# Side-chain swaps in a nanobody against a cupredoxin domain-containing protein

The target is a cupredoxin domain-containing protein from Sphingomonadaceae, or possibly one domain of it.

Target sequence: MAWSRAIAHVSVAAVLFAVTGEAAGESVSGRQSRTFTIVIDKMAFGSASPDLRVGDAVVWINRDLFRHTATALDKSFDVDLEPGKSARITLTRPGVIAFVCRYHPGMKGKLQVHERR

Starting nanobody, numbered sequentially rather than by an antibody scheme: QVQLQESGGGLVQAGGSLRLSCAASGHTGSIYQAGWFRQAPGKEREFVGAIMLSDGGTSYADSVKDRFTISRDNAKNTVYLEMNNLKPEDTAVYYCAARVVVPVGRGPRVSDRYWGQGTQVTVSS

Here is the predicted structure of the unmutated complex.
């Protein structure tokens, strides 16, 4: 059976309780994780959200008819997308993460990833 | 709106060659990328190769690199797939695809991708 690889801490089992209390104390990254999309089109990476944090997911979507990668220079992610395909990663490192397409060196971008808080 | 029609498929012995054509009609000036995909029985459609119409740059799947060549004839609005040293595993329906520029300021998203109906290539051993 297919299972979600993204495993983010999407264990929102507690979500069934409509209790008034919010989680006391510190937030767990999986409970506040958000998903952002970056579209690859016209030989360029789309803009990244300025609000990315460790624990967030990024879905890369390749709308070109060219194969592209989004490959972090620090090796924290590497997705290889045939035309029309998409892939999801979870951000694990804070800071500015430069990335490129390995097939088209002029295609590059940066993610600004804030610490989880 | 763009229409794509593939031709040139057929039966060929292993080691042989075929050239497929993809003729475009309609709003062909809006096409900026064209490509070839294939689907063998029981398999998902897979990327074969593509060409950027502005500069002629090409990209190929690893499985066909060095055997297949994409070219274009802009005057005829046609993209070609030249397939050499064909193998039984190249047997598939081959589809042409095109990406088009959608004019800025158009409302809801309209299709920016078009497909042909496919042409069968069969490689006998």
């Amino acid at each position: 059976m297919a299972w979600s690889r993204a495993i983010a801490h999407v264990s929102v089992a507690a979500v069934l309780f409509a209790v008034t209390g919010e989680a006391a104390g510190e937030s767990v990254s999986g409970r506040q994780s958000r998903t952002f999309t970056i579209v690859i089109d016209k030989m360029a990476f789309g803009s990244a959200s300025p609000d990315l944090r460790v624990g967030d997911a990024v879905v890369w979507i390749n709308r070109d008819l060219f194969r592209h990668t989004a490959t972090a220079l620090d090796k924290s992610f590497d997705v290889d997308l045939e035309p029309g395909k998409s892939a999801r990663i979870t951000l694990t490192r804070p800071g500015v993460i430069a990335f490129v397409c390995r097939y088209h060196p002029g295609m590059k971008g940066k993610l600004q990833v804030h610490e989880r808080r | 709106q763009v229409q794509l029609q593939e031709s040139g498929g057929g039966l060929v012995q292993a080691g042989g060659s075929l050239r497929l054509s993809c003729a475009a009609s309609g709003h062909t000036g809006s096409i900026y990328q064209a490509g070839w995909f294939r689907q063998a029985p029981g398999k998902e459609r897979e990327f074969v190769g593509a060409i950027m119409l502005s500069d002629g740059g090409t990209s190929y799947a690893d499985s066909v690199k060095d055997r297949f060549t994409i070219s274009r004839d802009n005057a005829k609005n046609t993209v070609y797939l030249e397939m050499n040293n064909l193998k039984p595993e190249d047997t598939a329906v081959y589809y042409c695809a095109a990406r088009v520029v959608v004019p800025v300021g158009r409302g809801p998203r309209v299709s920016d991708r078009y497909w042909g109906q496919g042409t069968q290539v069969t490689v006998s051993s």

All structures and outcomes below are predictions from a structural model, plausible but untested by experiment.

## S59G

What happens when Ser59, in the binder's CDR2, loses its side chain?

Result: The mutant ranks better than the starting design. Serine rests against target Phe66, whereas glycine only grazes it, and binder Phe47 now reaches target Phe66 and Arg67. Removing the side chain may let the surfaces settle closer. This mutant becomes the template, the best design so far, on which new swaps are made and judged.

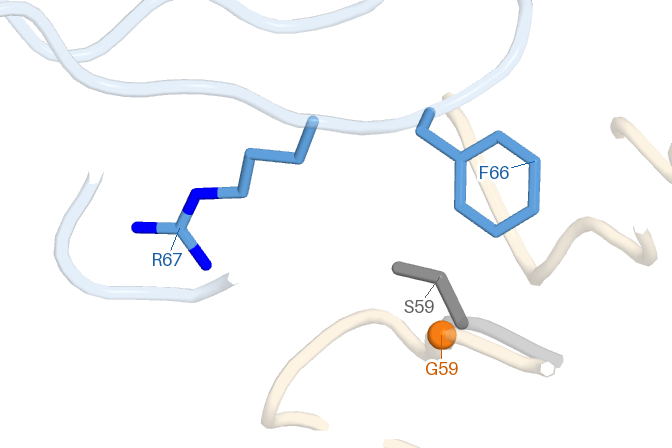
S59G beside target Phe66 and Arg67, with the old side chain gray, the new residue orange and the target's residues blue. The close-ups each come from a single predicted structure, whose polar contacts are dashed; the text goes by what most predictions agree on, which may be fewer bonds.

## G59A

How does the binder respond to a single methyl group at that same position?

Result: It comes out far behind the template in the prediction. Ala59 presses on target Phe66, the pose shifts, and binder Phe47 loses target Phe66 and Arg67. A direct contact here apparently costs more than it supplies.

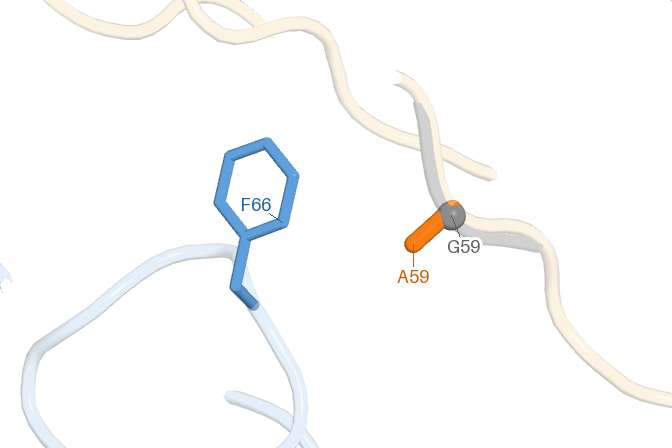
G59A near target Phe66, with the old binder laid onto the new pose.

## I51N

What if the binder's hydrophobic Ile51, in CDR2, becomes a polar asparagine?

Result: The swap is expected to hurt greatly. Both residues merely brush target Phe66. Elsewhere, binder Met52 loses target Met43, while binder Phe47 gains target Leu65. The effect seems indirect: isoleucine may help hold CDR2 in a shape that presents its neighbor to the target.

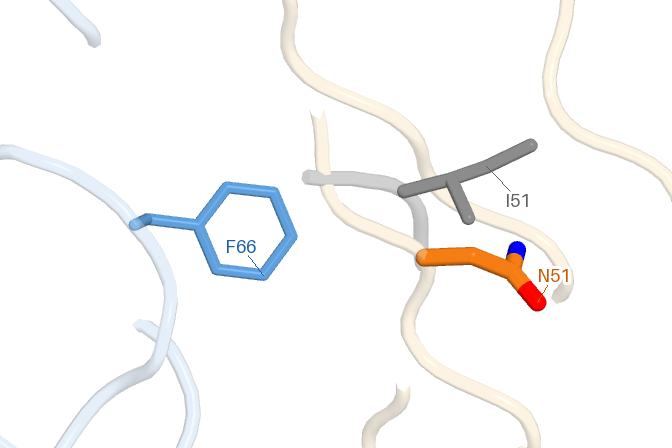
I51N beside target Phe66.

## G35S and G57W

What follows when two binder glycines are replaced, by serine in CDR1 and tryptophan in CDR2?

Result: The pair ranks far worse. In the template, Gly35 lightly touches target Leu65, and Gly57 does the same to target Phe66. The mutant cannot be placed reliably on the target. Crowding or lost backbone freedom could be responsible, but the two swaps cannot be judged separately.

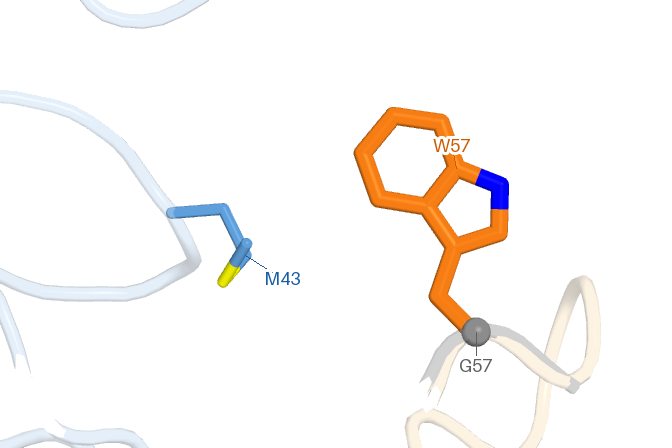
G57W near target Met43, with the mutant laid onto the earlier design's pose.

## I51W and G59V

How does the binder's CDR2 fare with tryptophan at position 51 and valine at 59?

Result: The prediction puts this mutant far behind. Both original residues skim target Phe66, and their larger replacements leave the binding arrangement uncertain. Trouble from valine would fit the alanine result at 59, although tryptophan may contribute too.

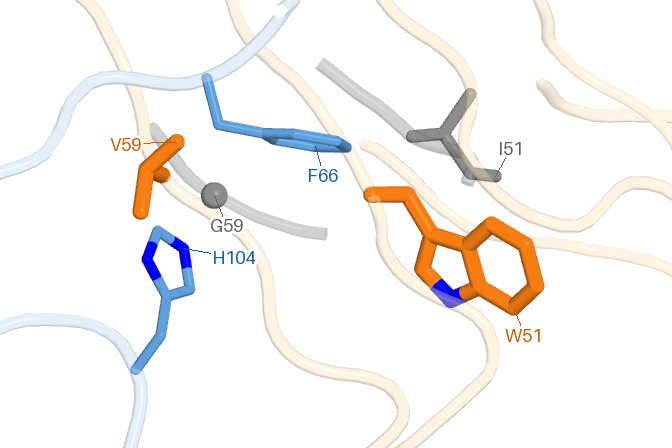
G59V and I51W with target Phe66 and His104.

## M52L and R106G

What comes of trading binder Met52 for leucine in CDR2, together with Arg106 for glycine in CDR3?

Result: This mutant comes out ahead in the prediction, and both swaps enter the template. Like methionine, Leu52 lies against target Met43 and Phe66, suitable partners for a nonpolar side chain. Position 106 has no lasting target contact before or after, and binder Phe47 loses target Phe66 and Arg67. These contacts do not explain the gain, and neither swap can take sole credit.

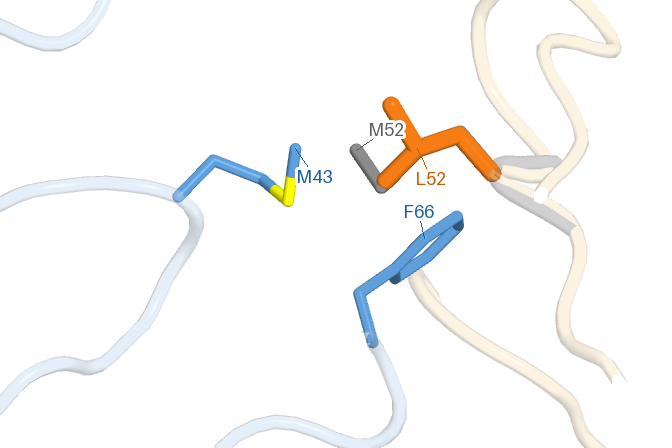
M52L with target Met43 and Phe66, the old binder laid onto the new pose.

## G35Q

What does a long, polar glutamine do in place of Gly35 in the binder's CDR1?

Result: It is expected to hurt badly. Glycine sits just within reach of target Leu65, and with glutamine the model finds no dependable pose. There may be too little room, and an amide is a poor chemical partner for leucine.

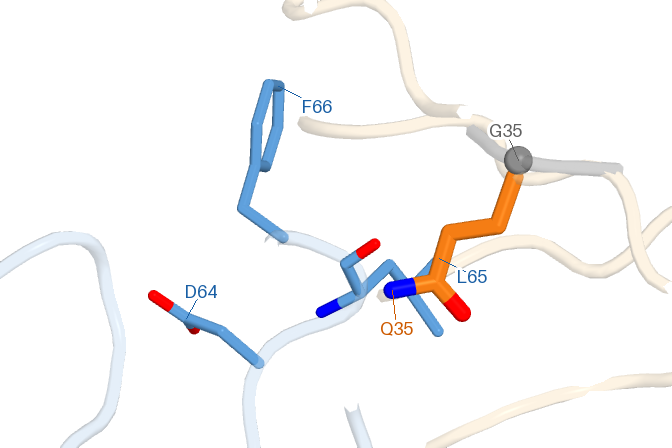
G35Q near target Asp64, Leu65 and Phe66, with the mutant laid onto the earlier design's pose.

## A50I

Suppose binder Ala50, in CDR2, stays nonpolar but grows into isoleucine: what changes?

Result: The mutant ranks far worse. Alanine nestles against target Leu65 and Phe66, while the isoleucine version has no convincing placement. Since both side chains are hydrophobic, the likely problem is fitting a branched group into space suited to a methyl.

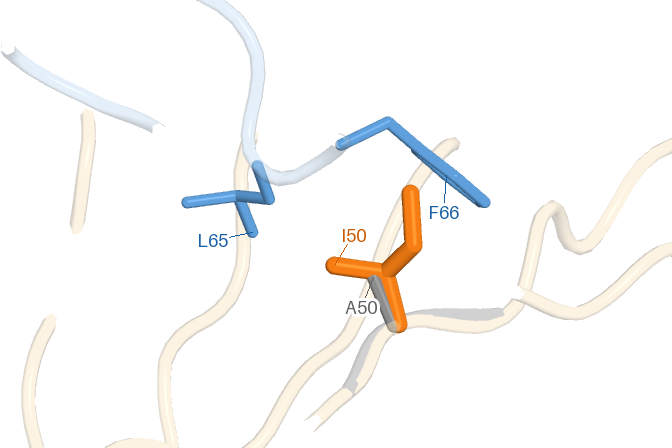
A50I near target Leu65 and Phe66, with the mutant overlaid on the earlier design's pose.

## Q33K

How does a positively charged lysine compare with Gln33 in the binder's CDR1?

Result: Lysine comes out far behind in the prediction. Glutamine hydrogen-bonds to target Asp64 and the backbone of target Leu65, and also leans on that leucine and target Phe66. With lysine, no trustworthy complex emerges. Although its charge could attract aspartate, it probably cannot replace an amide that both donates and accepts hydrogen bonds.

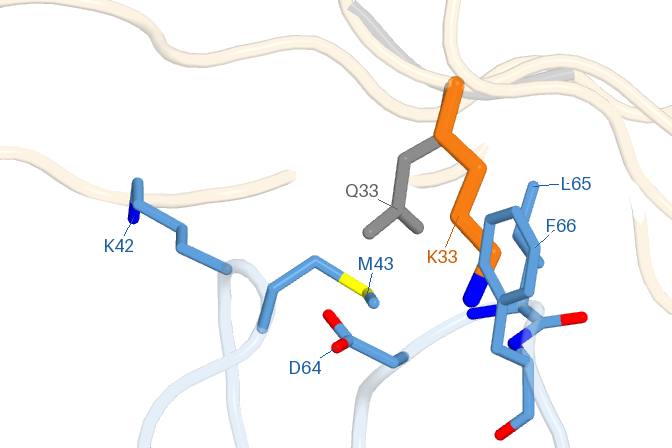
Q33K among target Lys42, Met43, Asp64, Leu65 and Phe66, with the mutant laid onto the earlier design's pose.

## R99N

What if Arg99, in the binder's CDR3, becomes a short, neutral asparagine?

Result: This swap is expected to hurt severely. Arginine forms salt bridges with target Asp41 and Asp64. Asparagine loses these, while keeping the hydrogen bond to the backbone of target Arg63 and the packing against target Leu65.

Binder Tyr32 and Ser111 gain hydrogen bonds to target Asp41, binder Arg113 meets target Leu65, and a positive charge near target Arg63 disappears. The salt bridges appear to outweigh all of this.

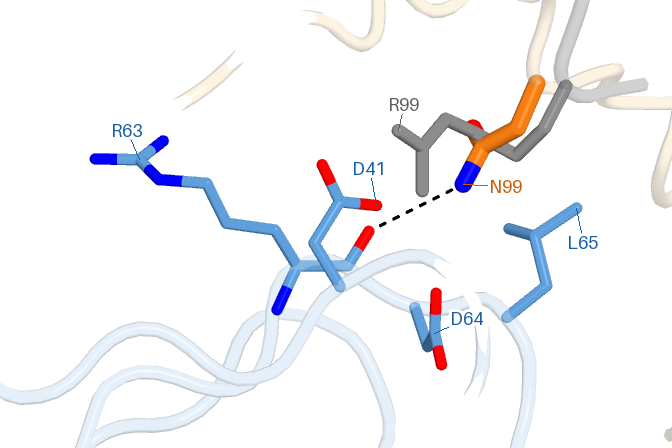
R99N with target Asp41, Arg63, Asp64 and Leu65.

## R99L

And what if binder Arg99 becomes a hydrophobic leucine?

Result: The mutant ranks worse than the template. Leucine touches target Asp64 and Leu65 but forms no salt bridges, and neither it nor binder Arg113 hydrogen-bonds to the backbone of target Arg63. Binder Tyr32, Phe47 and Arg113 gain contacts with target Asp41, Arg67 and Leu65, respectively. Nonpolar packing may explain why the setback is smaller than with asparagine, but both mutants suggest that the acidic pair favors a positive partner.

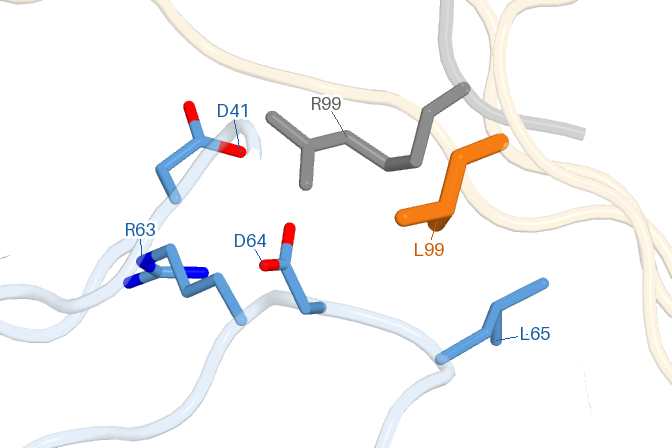
R99L with target Asp41, Arg63, Asp64 and Leu65.

## Y32V

What is the effect of exchanging the aromatic Tyr32 in the binder's CDR1 for valine?

Result: The design falls far behind in the prediction. Tyrosine lies against target Lys42, whereas valine keeps no consistent contact with the target. New packing between binder Arg99 and target Arg63 does not make up the difference. The ring probably offers the long lysine chain a surface that valine is too short to provide.

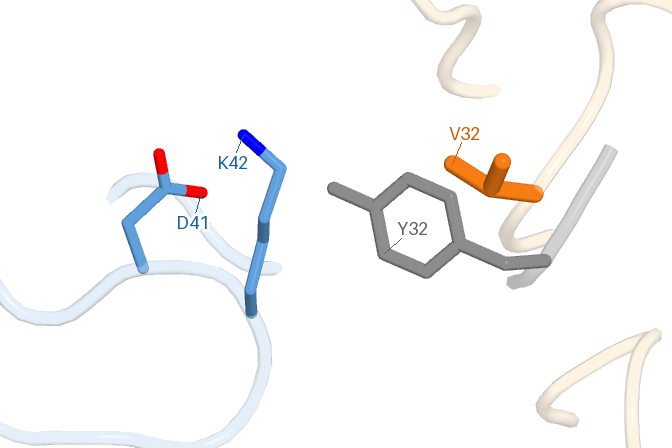
Y32V near target Asp41 and Lys42.

## T58V and A97L

How does the binder fare with two more hydrophobic residues, valine at 58 in CDR2 and leucine at 97 in CDR3?

Result: Together they are expected to hurt. Position 58 still grazes target Phe66, and position 97 still meets target Leu65. However, binder Gln33 loses its hydrogen bond to that leucine's backbone, and binder Phe37 and Leu52 lose target Pro83 and Met43, respectively. Binder Phe47 gains target Leu65, while binder Asp62 approaches the similarly charged target Glu82. The larger Leu97 may nudge the interface out of line, though its effect is not isolated.

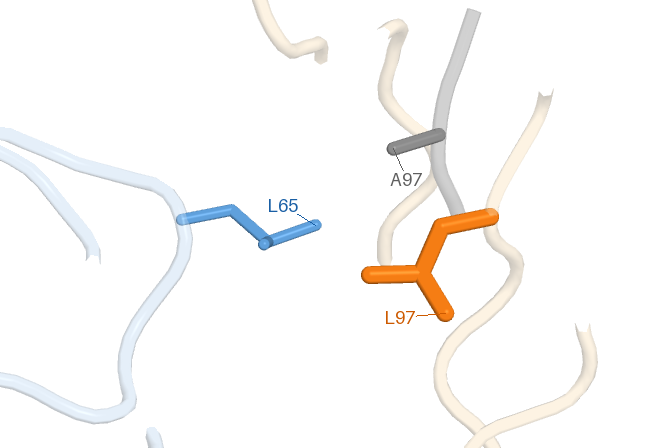
A97L beside target Leu65.

## G59T

What happens with threonine, branched and polar, at the binder's CDR2 position 59?

Result: It ranks far worse than glycine. The template's faint contact with target Phe66 gives way to a complex the model cannot settle. Serine, alanine and threonine have each trailed glycine, suggesting a need for empty space or backbone flexibility, whatever the side chain's polarity.

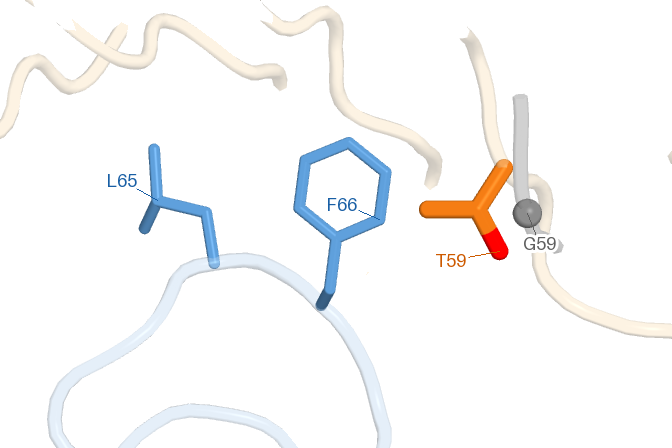
G59T near target Leu65 and Phe66.

## G35L and A50M

What do longer nonpolar side chains do at binder positions 35 in CDR1 and 50 in CDR2?

Result: The mutant comes out far behind in the prediction. The small original residues lie by target Leu65, with Ala50 also against target Phe66, and their replacements yield no reliable pose. The blame cannot be divided, but crowding would agree with the separate G35Q and A50I results.

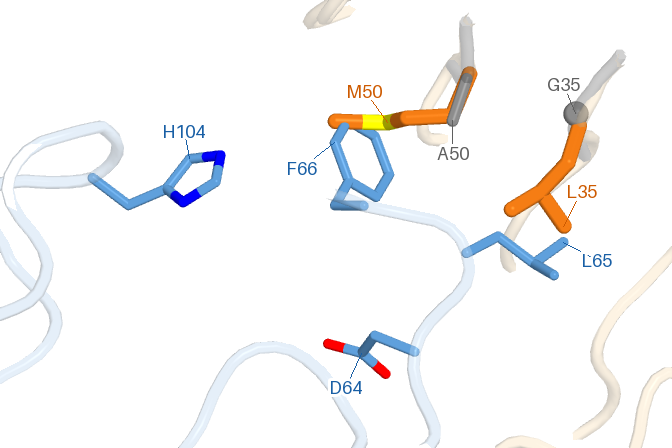
A50M and G35L near target Asp64, Leu65, Phe66 and His104, with the mutant laid onto the earlier design's pose.

## Y32N and I51V

What if binder Tyr32 in CDR1 becomes asparagine while Ile51 in CDR2 shortens to valine?

Result: The combination is expected to hurt a great deal. Asn32 scarcely reaches target Lys42, against which tyrosine rests. Position 51 remains marginal to target Phe66, which binder Phe47 now contacts. Losing the ring is a plausible cause, given Y32V, but Val51 may also matter.

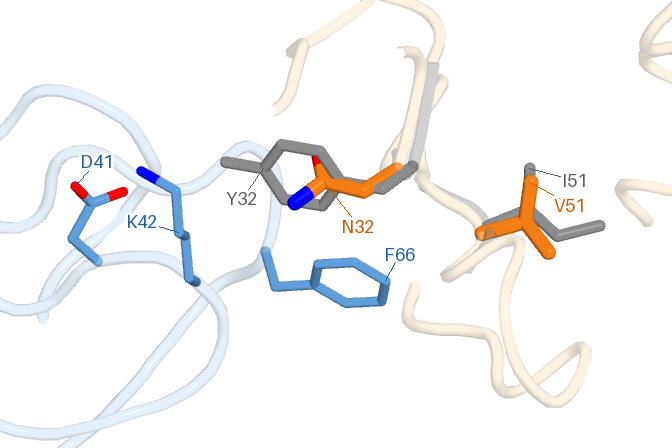
Y32N and I51V with target Asp41, Lys42 and Phe66.

## R113A

How does trimming Arg113 to alanine in the binder's CDR3 affect the design?

Result: The mutant ranks worse. Arginine hydrogen-bonds to the backbone of target Arg63, though it also brings two positive charges close together. Alanine removes both interactions and has no stable contact of its own. Binder Tyr32 gains a hydrogen bond to target Asp41 and binder Arg99 packs against target Arg63, but these gains and the charge relief seem insufficient.

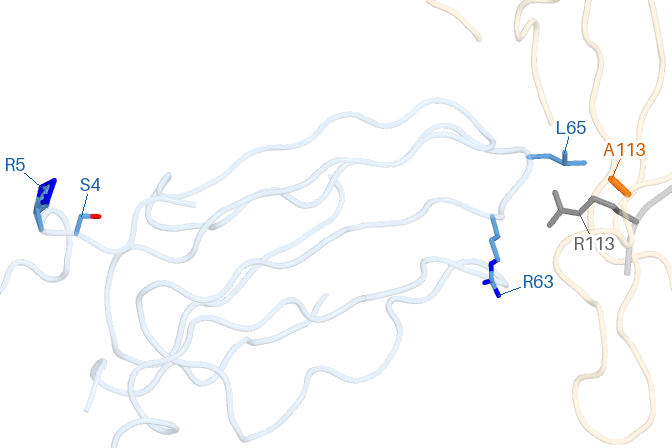
R113A with target Ser4, Arg5, Arg63 and Leu65.

## R113P

What about proline, with its rigid ring, in place of binder Arg113?

Result: The swap is expected to help, and it joins the template. Like alanine, proline gives up both the backbone hydrogen bond and the nearby like charge at target Arg63, but it also packs against target Leu65. Binder Phe47 gains target Arg67 and Glu82, and binder Val110 gains target Lys42, while binder Ala50 loses target Leu65. Given the alanine result, the benefit probably comes from new packing or a constrained loop shape, beyond any charge relief.

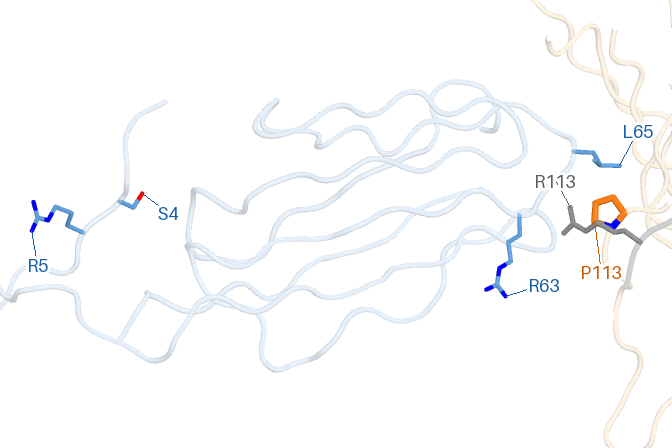
R113P with target Ser4, Arg5, Arg63 and Leu65.

## S59G, M52L, R106G and R113P together

The best design overall carries these four swaps. It ranks far better than the starting nanobody, and its interface is predicted with confidence.

Final sequence: QVQLQESGGGLVQAGGSLRLSCAASGHTGSIYQAGWFRQAPGKEREFVGAILLSDGGTGYADSVKDRFTISRDNAKNTVYLEMNNLKPEDTAVYYCAARVVVPVGGGPRVSDPYWGQGTQVTVSS

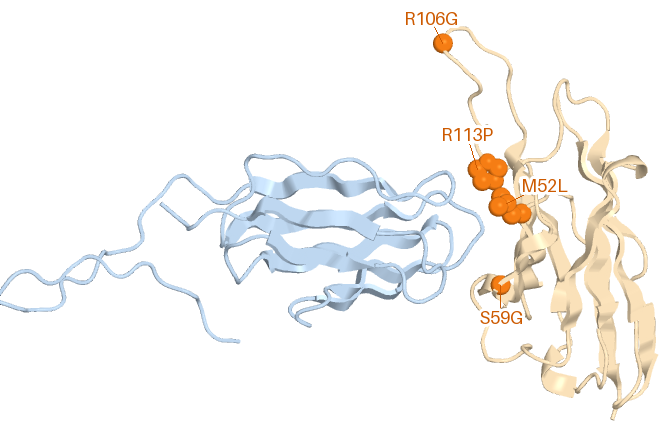
The whole final complex, with the target pale blue, the binder pale orange and the side chains that differ from the start as orange spheres.

## What this target wants from a binder

The predictions favor a close nonpolar fit around a site made mostly of target loops. Binder Phe37, Ala97 and Pro113 meet target Leu65, while binder Ala50 and Leu52 meet target Phe66, with Leu52 also reaching target Met43. In the binder's framework, Phe37 and Phe47 cover target Pro83, and Phe47 extends to target Arg67 and Glu82.

Around that patch, they favor specific partners: an arginine at binder position 99 for target Asp41 and Asp64, a glutamine at 33 for target Asp64 and the Leu65 backbone, and a tyrosine ring at 32 for target Lys42. Binder Asp62 adds a modelled salt bridge to target Arg67, although no swap tests its value.

The predictions also favor keeping the binder's small residues small, with glycine at 35 and 59 and alanine at 50, and they prefer isoleucine at 51 and proline at 113 among the residues tried. They argue against adding bulk at those small positions, removing the charge at 99, or giving up the amide at 33 or the ring at 32.